Designing an antibody Fv against a Bacillus helix-turn-helix domain-containing protein

Target: MGKQFEELAKEALQRKKYAMERDNGLSGNAPIPHDLWRRLIPIAREYEKGNVAIAQLYTYLLAYVNGRSDNDRYMSAFPSTDKIAEETGIGRNRIARLANVLEAVGLLETAYDYTLSRRNKLYYPQYYSELSEGEIRRRLDDLYGQSP

Starting Fv, each chain numbered sequentially: VH: DVQLQESGPSLVKPSQTLSLTCSVTGDSISYAAWSWIRKFPGNRLEYMGYVDPEGVTFYNPSLKSRISITRDTSKNQYYLDLNSVTTEDTATYYCANGRLYYWGQGTLVTVSA VL: DIVLTQSPATLSVTPGNSVSLSCRASQSILPNLHWYQQKSHESPRLLIKFAAKLLSGIPSRFSGSGSGTDFTLSINSVETEDFGMYFCQQGISLPYTFGGGTKLEIK

Folding the sequences together gives this model.
Amino acid sequence: MGKQFEELAKEALQRKKYAMERDNGLSGNAPIPHDLWRRLIPIAREYEKGNVAIAQLYTYLLAYVNGRSDNDRYMSAFPSTDKIAEETGIGRNRIARLANVLEAVGLLETAYDYTLSRRNKLYYPQYYSELSEGEIRRRLDDLYGQSP
Amino acid sequence: DVQLQESGPSLVKPSQTLSLTCSVTGDSISYAAWSWIRKFPGNRLEYMGYVDPEGVTFYNPSLKSRISITRDTSKNQYYLDLNSVTTEDTATYYCANGRLYYWGQGTLVTVSA
Amino acid sequence: DIVLTQSPATLSVTPGNSVSLSCRASQSILPNLHWYQQKSHESPRLLIKFAAKLLSGIPSRFSGSGSGTDFTLSINSVETEDFGMYFCQQGISLPYTFGGGTKLEIK
Repeated sequence: MGKQFEELAKEALQRKKYAMERDNGLSGNAPIPHDLWRRLIPIAREYEKGNVAIAQLYTYLLAYVNGRSDNDRYMSAFPSTDKIAEETGIGRNRIARLANVLEAVGLLETAYDYTLSRRNKLYYPQYYSELSEGEIRRRLDDLYGQSP
Repeated sequence: DVQLQESGPSLVKPSQTLSLTCSVTGDSISYAAWSWIRKFPGNRLEYMGYVDPEGVTFYNPSLKSRISITRDTSKNQYYLDLNSVTTEDTATYYCANGRLYYWGQGTLVTVSA
Repeated sequence: DIVLTQSPATLSVTPGNSVSLSCRASQSILPNLHWYQQKSHESPRLLIKFAAKLLSGIPSRFSGSGSGTDFTLSINSVETEDFGMYFCQQGISLPYTFGGGTKLEIK
């Protein structure tokens, strides 16, 4: 690589580092795994073509991740289903299905916080899937009520 | 299904480097994080660290930079090097995925003169 | 580091009776608390993730509960294969940490 391209690469890397290390104000950033588009969405679309919309839900949830280490919801997102529908345009009836697909491909964990008098849903978007392809397909088979 | 298997020496002398290999079958290691954990005599578990899909590592500060975790995606293996060992590093060493869903069988490493 | 304190250290039970195992965190980690079983000469096996989510293939006699800093693993009608070590693990903050374990043994 020539010196011109080395300097351009250094500048691009510095801009990336700056963007990733800023305070989490209104201008914060979240990484998106290459695996989402290159492998996981293609697998999910084998079951239903509309599963491309997991990218929409996933990136929305990433924007709401709580990064404070002194908070009991650290690295979680907890928007209501109504808020998700309003802000993304995803039909309310599809949000639960898309969240289940995200969980099946390994990019989301969900849990409930029972510390209140009512159950609150927490979303933990994952930065990469740690599930084998066999496990992903097994989970999707169960979700769609069939085996291949 | 994913399977992990540790391999390496069962006996290491003090001041030497402990080197272990984790062989992963059933899936590629290139798109996930992979961890090392050890269990001391007396049942204390210690998370040692991971290597992620970008090759970035996390190491438990308790290991004071003695630790190195690397990977070879062409062999579907990742590795632990622990430098300058003492008898206090005697433990069963486990490989696991990043969120500890899948564990290897473990390998006992004894550090003694 | 987040400290997880498990109690009791040893719990003796007659098969058929029910037990509860405790894990307390030094700060709130709910719901990011996981339970493992480890039998002699085996690797740890994940039983429950995120405080209450039972993994597929784990018997329904196992359940988890808790919030904030206090967590409980319950085994309804203990069977002979349940004896062994039980560990809790927090997954919210690096380094991940484990409790000291509870040994479940036959009375």

All structures and effects here come from computational prediction and may not reflect real binding.

1. Light Ser28 and Leu30 graze the target around Asp72, while light Phe50 packs against target Glu109, Ala111 and Tyr124. Do Ser28 to Arg, Leu30 to His and Phe50 to Met make the Fv bind more tightly? Prediction: no, binding is far weaker. The model cannot place the variant confidently. Losing the aromatic ring against the target's strands may contribute.

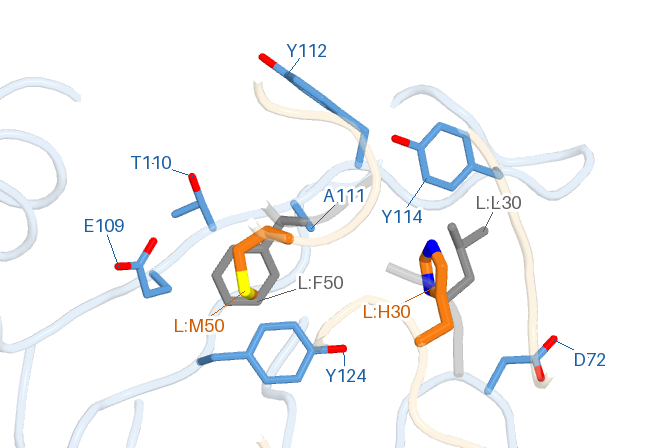
Light Leu30 to His and Phe50 to Met near target Asp72, Glu109 and Tyr124, with old side chains gray, new ones orange and the target blue. Each close-up shows one of several predicted models, with close polar atoms joined by dashes; only those that persist from model to model count as bonds in the text.

2. Heavy Asp27 contacts target Ser132 and Glu133, and heavy Tyr101 touches target Glu109 and Leu131. What would you expect from Asp27 to Glu and Tyr101 to Arg, together with light Phe50 to Val? Prediction: much weaker binding. No reliable pose emerges. Both steps so far remove Phe50, which suggests that its ring matters, though neither isolates it.

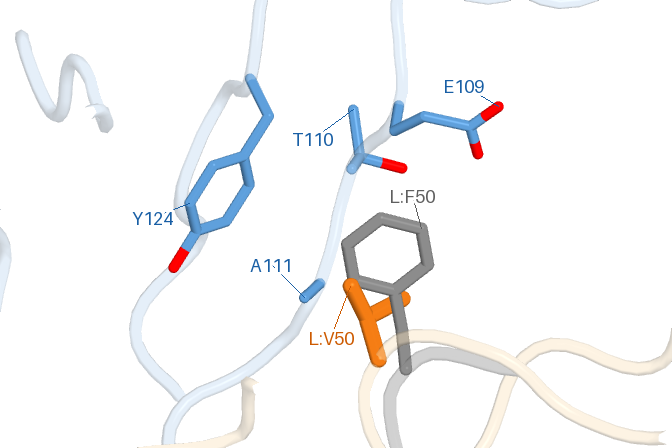
Light Phe50 to Val beside target Glu109, Ala111 and Tyr124.

3. Heavy Pro53 rests on target Tyr128, and heavy Asn97 brushes target Glu130. Is there any binding penalty from Pro53 to Tyr and Asn97 to Ala? Prediction: yes, a large one. The arrangement of the complex becomes uncertain. Proline may hold CDR-H2 in shape against Tyr128 in a way that tyrosine cannot.

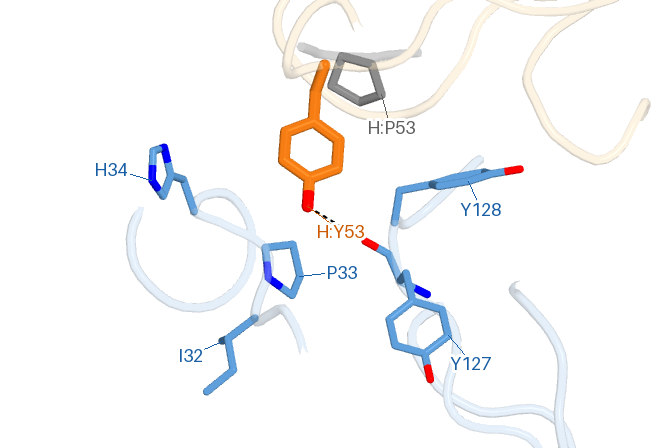
Heavy Pro53 to Tyr near target Tyr127 and Tyr128.

4. Heavy Ala32 packs on target Glu130, light Leu30 skims the target, and light Leu55 makes no lasting contact. How do Ala32 to Ser, Leu30 to Gly and Leu55 to Glu affect target engagement? Prediction: engagement is stronger, and all three changes enter the baseline. Ser32 keeps the packing, Gly30 only grazes target Asp72, and Glu55 approaches the oppositely charged target Arg139. Light Asn32 gains a hydrogen bond to target Tyr124, perhaps because glycine lets CDR-L1 settle closer.

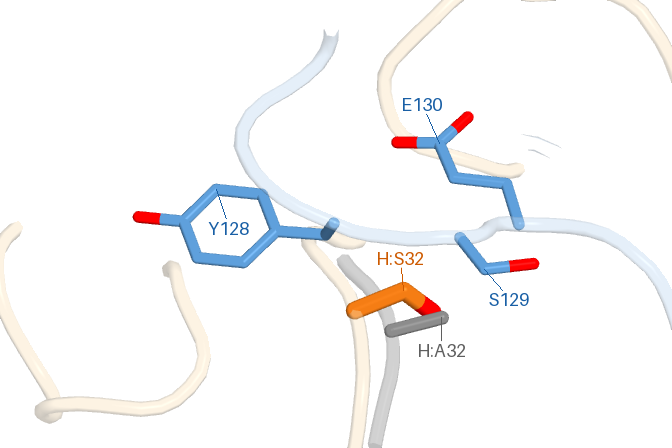
Heavy Ala32 to Ser beside target Tyr128, Ser129 and Glu130.

5. Heavy Tyr31 now lies against target Asp35, and heavy Asn97 hydrogen-bonds to target Glu130. What do Tyr31 to Arg and Asn97 to Leu do to the strength of the complex? Prediction: they strengthen it, and both join the baseline. Arg31 forms a salt bridge with Asp35 and packs against target Arg39 despite their like charges. Leu97 trades the hydrogen bond for packing on Glu130. Either change could supply the gain.

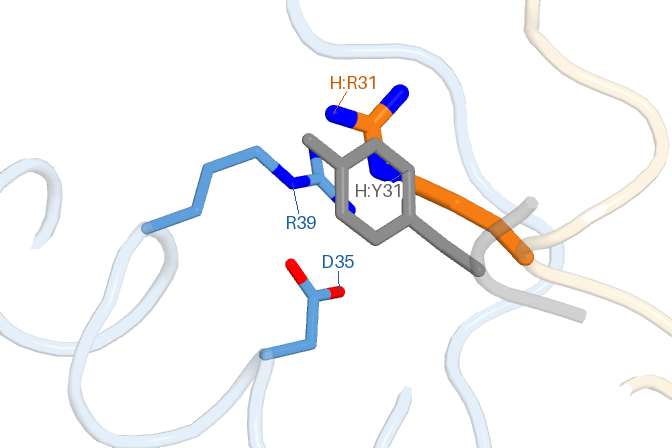
Heavy Tyr31 to Arg with target Asp35 and Arg39.

6. Heavy Gly26 barely reaches target Ser132, heavy Arg31 pairs with target Asp35, and heavy Ser32 hydrogen-bonds to the backbone of target Ser129. Do Gly26 to Asp, Arg31 to Trp and Ser32 to Leu bind more tightly than the baseline? Prediction: no, far less tightly. There is no dependable pose to inspect. Three larger residues in CDR-H1 may crowd it against the target.

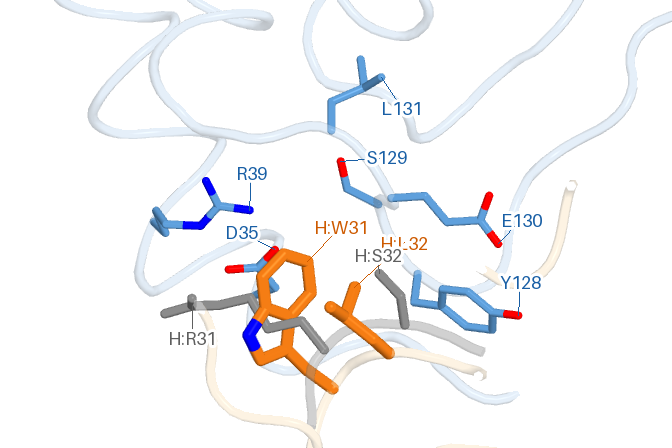
Heavy Arg31 to Trp and Ser32 to Leu near target Asp35, Arg39 and Glu130.

7. Heavy Arg31 and Pro53 meet target Asp35 and Tyr128, respectively. Light Lys53 forms salt bridges with target Glu103 and Glu109. What would you expect from heavy Arg31 to Lys, heavy Pro53 to Ile and light Lys53 to Ser? Prediction: greatly weakened binding. The Fv finds no convincing placement. Short, neutral serine cannot neutralize the two glutamates, which is one plausible cause.

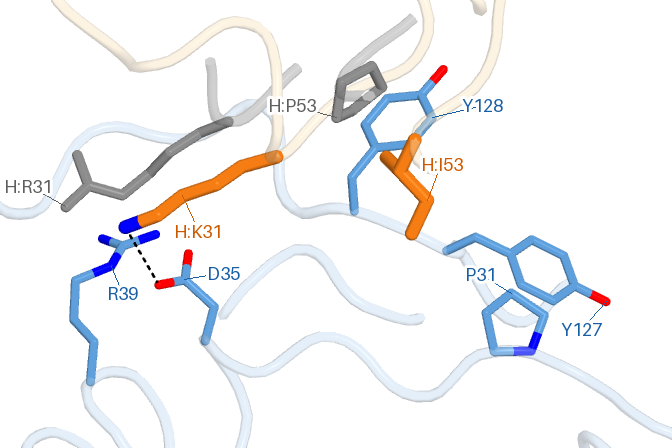
Heavy Arg31 to Lys and Pro53 to Ile near target Asp35, Arg39 and Tyr128.

8. Heavy Ser32 and Leu97 pack on target Glu130, and light Pro31 on target Ala111 and Leu122. Is there any penalty from Ser32 to Gly, Leu97 to Asn and Pro31 to Ala? Prediction: yes, a heavy one. Asn97 hydrogen-bonds to Glu130, but Gly32 only brushes target Tyr128. Ala31 exchanges its packing for a backbone hydrogen bond to target Tyr124, while light Ser28 and Asn32 lose their hydrogen bonds. The smaller residues probably loosen both loops.

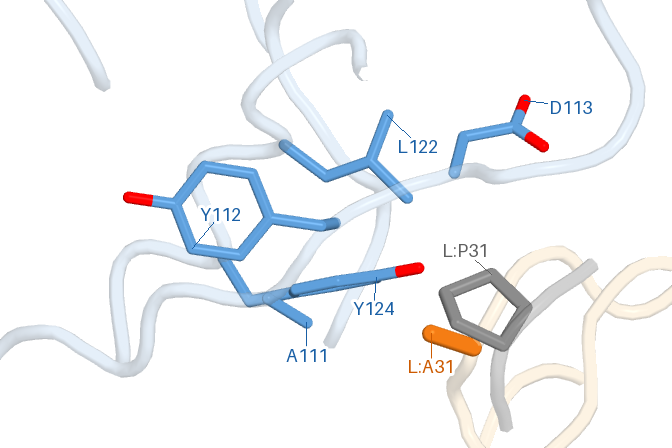
Light Pro31 to Ala beside target Ala111, Leu122 and Tyr124.

9. Heavy Ala33 packs on target Tyr128, while heavy Tyr102 and light Leu94 make no steady contact. How do Ala33 to Pro, Tyr102 to Lys and Leu94 to Lys affect engagement? Prediction: it is stronger, and the baseline takes all three. Pro33 stays on Tyr128, and neither lysine settles on the target. Heavy Arg99 gains a hydrogen bond to the Tyr128 backbone as heavy Ser32 loses its bond to target Ser129. Proline may stiffen CDR-H1 in a favorable shape, though its effect is not isolated.

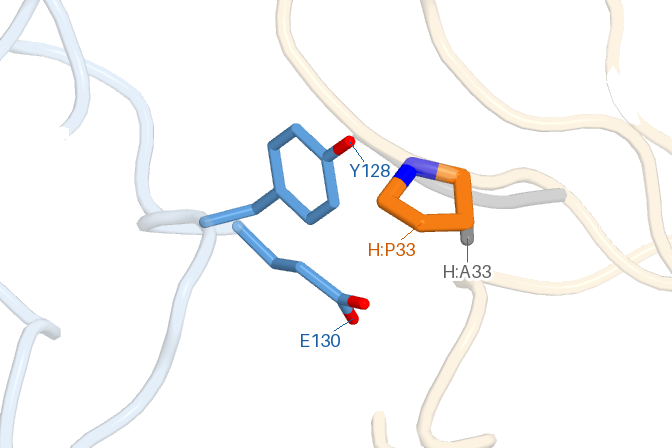
Heavy Ala33 to Pro with target Tyr128 and Glu130.

10. Heavy Pro33 and Pro53 both touch target Tyr128, and the backbone of heavy Gly98 hydrogen-bonds to target Glu130. What do Pro33 to Ala, Pro53 to Ile and Gly98 to Phe do to the complex? Prediction: they weaken it. All three contacts survive, but heavy Arg31 leaves target Asp35 and heavy Arg99 loses its bond to the Tyr128 backbone. The heavy loops appear to shift, and new light-chain packing does not compensate.

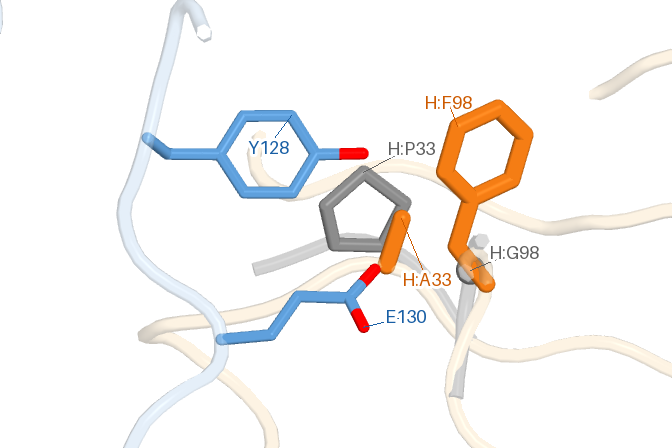
Heavy Pro33 to Ala and Gly98 to Phe near target Tyr128 and Glu130.

11. Heavy Pro33 packs on target Tyr128 and heavy Leu97 on target Glu130, while light Gly30 skirts target Asp72 and Asp113. Does reverting Pro33 to Ala, Leu97 to Asn and Gly30 to Leu tighten binding? Prediction: no, it is much weaker. Asn97 hydrogen-bonds to Glu130, but Ala33 slips off Tyr128 and Leu30 makes only glancing contacts. Light Ser28 and Asn32 lose their hydrogen bonds to target Asp72 and Tyr124, consistent with leucine displacing CDR-L1.

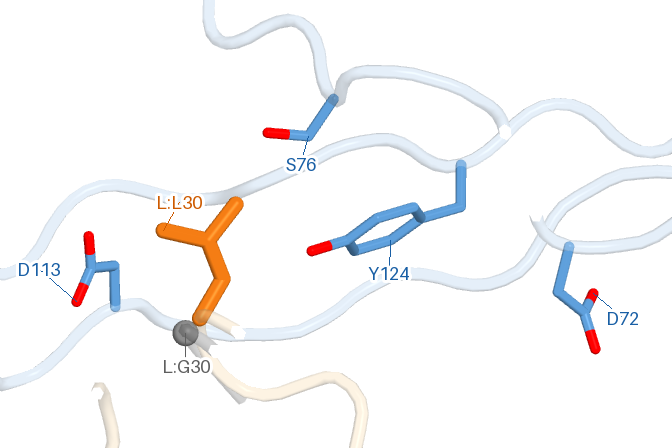
Light Gly30 to Leu near target Asp72, Asp113 and Tyr124.

12. Heavy Asp27 and Ser32 now only graze the target loop around Glu130, and light Pro31 packs on target Ala111, Leu122 and Tyr124. What would you expect from Asp27 to Ser, Ser32 to Pro and Pro31 to Thr? Prediction: a steep drop in binding. The model settles on no clear pose. Adding one proline and removing another may reshape both CDR-H1 and CDR-L1.

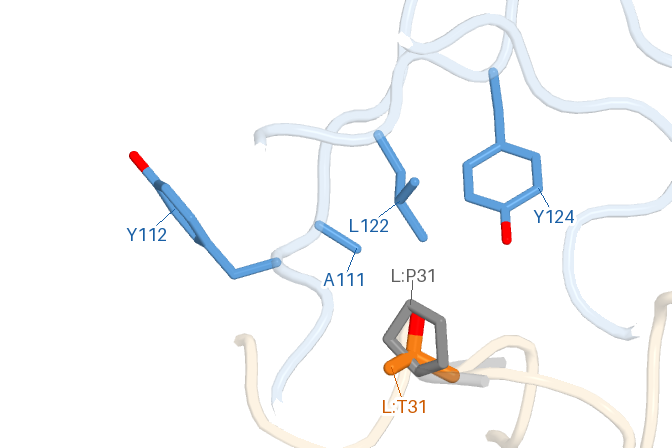
Light Pro31 to Thr beside target Ala111, Leu122 and Tyr124.

13. Heavy Asp27 lightly touches target Leu131 and Ser132, heavy Arg31 pairs with target Asp35, and light Ser28 hydrogen-bonds to target Asp72. Is there any penalty from Asp27 to Leu, Arg31 to Ser and Ser28 to Asn? Prediction: essentially none, and no bonus either, so the baseline stays. Ser31 and Asn28 barely touch the target, and salt bridges from heavy Arg99 to target Glu109 and light Glu55 to target Arg139 also disappear. New packing, including Leu27 on target Glu130, may offset these losses.

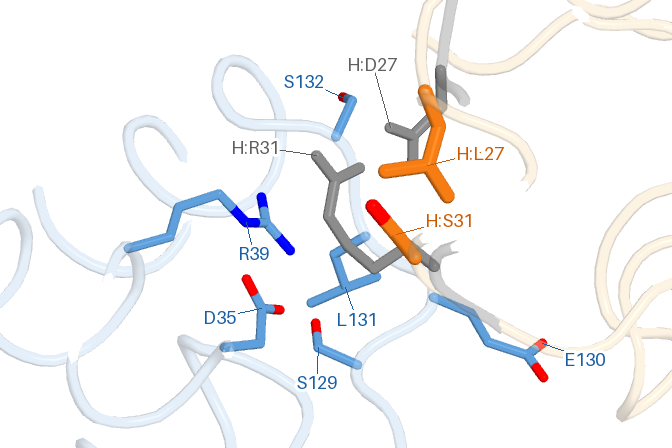
Heavy Arg31 to Ser and Asp27 to Leu near target Asp35, Arg39 and Glu130.

14. Heavy Pro33 and Pro53 lie against target Tyr128, and light Pro31 against target Ala111, Leu122 and Tyr124. How do Pro33 to Asp, Pro53 to Glu and Pro31 to Phe affect engagement? Prediction: it is far weaker. No trustworthy pose results. Acidic side chains probably suit the Tyr128 ring poorly, and phenylalanine may be too large for proline's place.

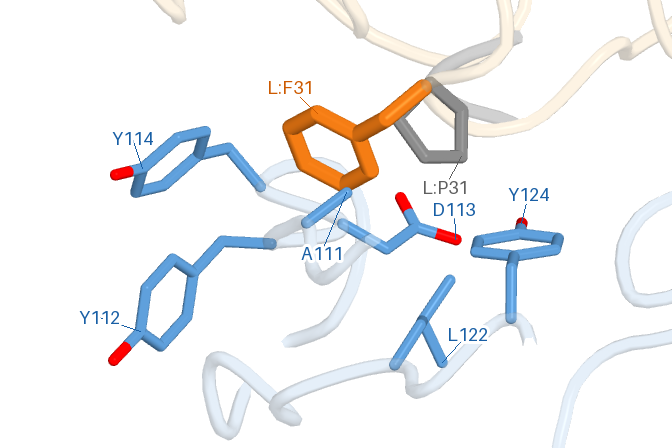
Light Pro31 to Phe, overlaid on the baseline's pose, near target Ala111, Leu122 and Tyr124.

The best design combines steps 4, 5 and 9 and is predicted to bind far better than the starting Fv: VH: DVQLQESGPSLVKPSQTLSLTCSVTGDSISRSPWSWIRKFPGNRLEYMGYVDPEGVTFYNPSLKSRISITRDTSKNQYYLDLNSVTTEDTATYYCALGRLYKWGQGTLVTVSA VL: DIVLTQSPATLSVTPGNSVSLSCRASQSIGPNLHWYQQKSHESPRLLIKFAAKLESGIPSRFSGSGSGTDFTLSINSVETEDFGMYFCQQGISKPYTFGGGTKLEIK

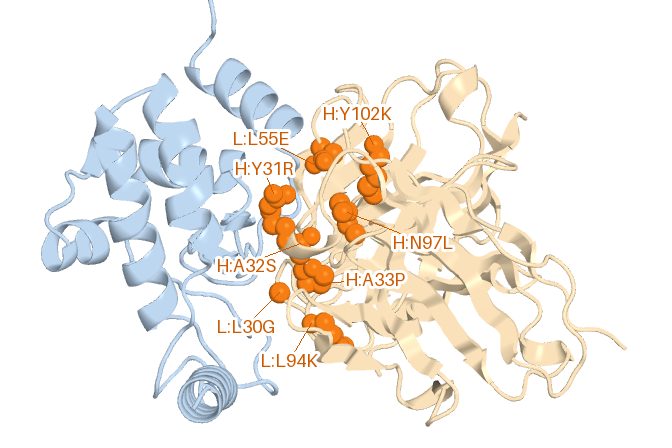
The final complex, with the target pale blue, the Fv pale orange and side chains that differ from the start shown as orange spheres.

The predictions favor compact, rigid rings on the target's nonpolar patches: heavy Pro33 and Pro53 on target Tyr128, and light Pro31 on target Ala111, Leu122 and Tyr124, with aromatic light Phe50 alongside. They favor a small alanine or serine at heavy 32, leucine at heavy 97 against target Glu130, and glycine at light 30, where light Ser28 and Asn32 can hydrogen-bond to target Asp72 and Tyr124.

The modelled interface also matches charges. Heavy Arg99, light Lys49 and light Lys53 answer target Glu103, Glu109 and Glu130, while heavy Asp1, heavy Glu54 and light Glu55 meet target Arg138, Lys16 and Arg139, respectively. Heavy Arg31 suits target Asp35 but appears replaceable.

Since changes always come in groups, no single residue's role is certain. Still, the predictions argue against replacing those three prolines, removing light Phe50 or Lys53, or putting leucine, glycine or proline at heavy 32.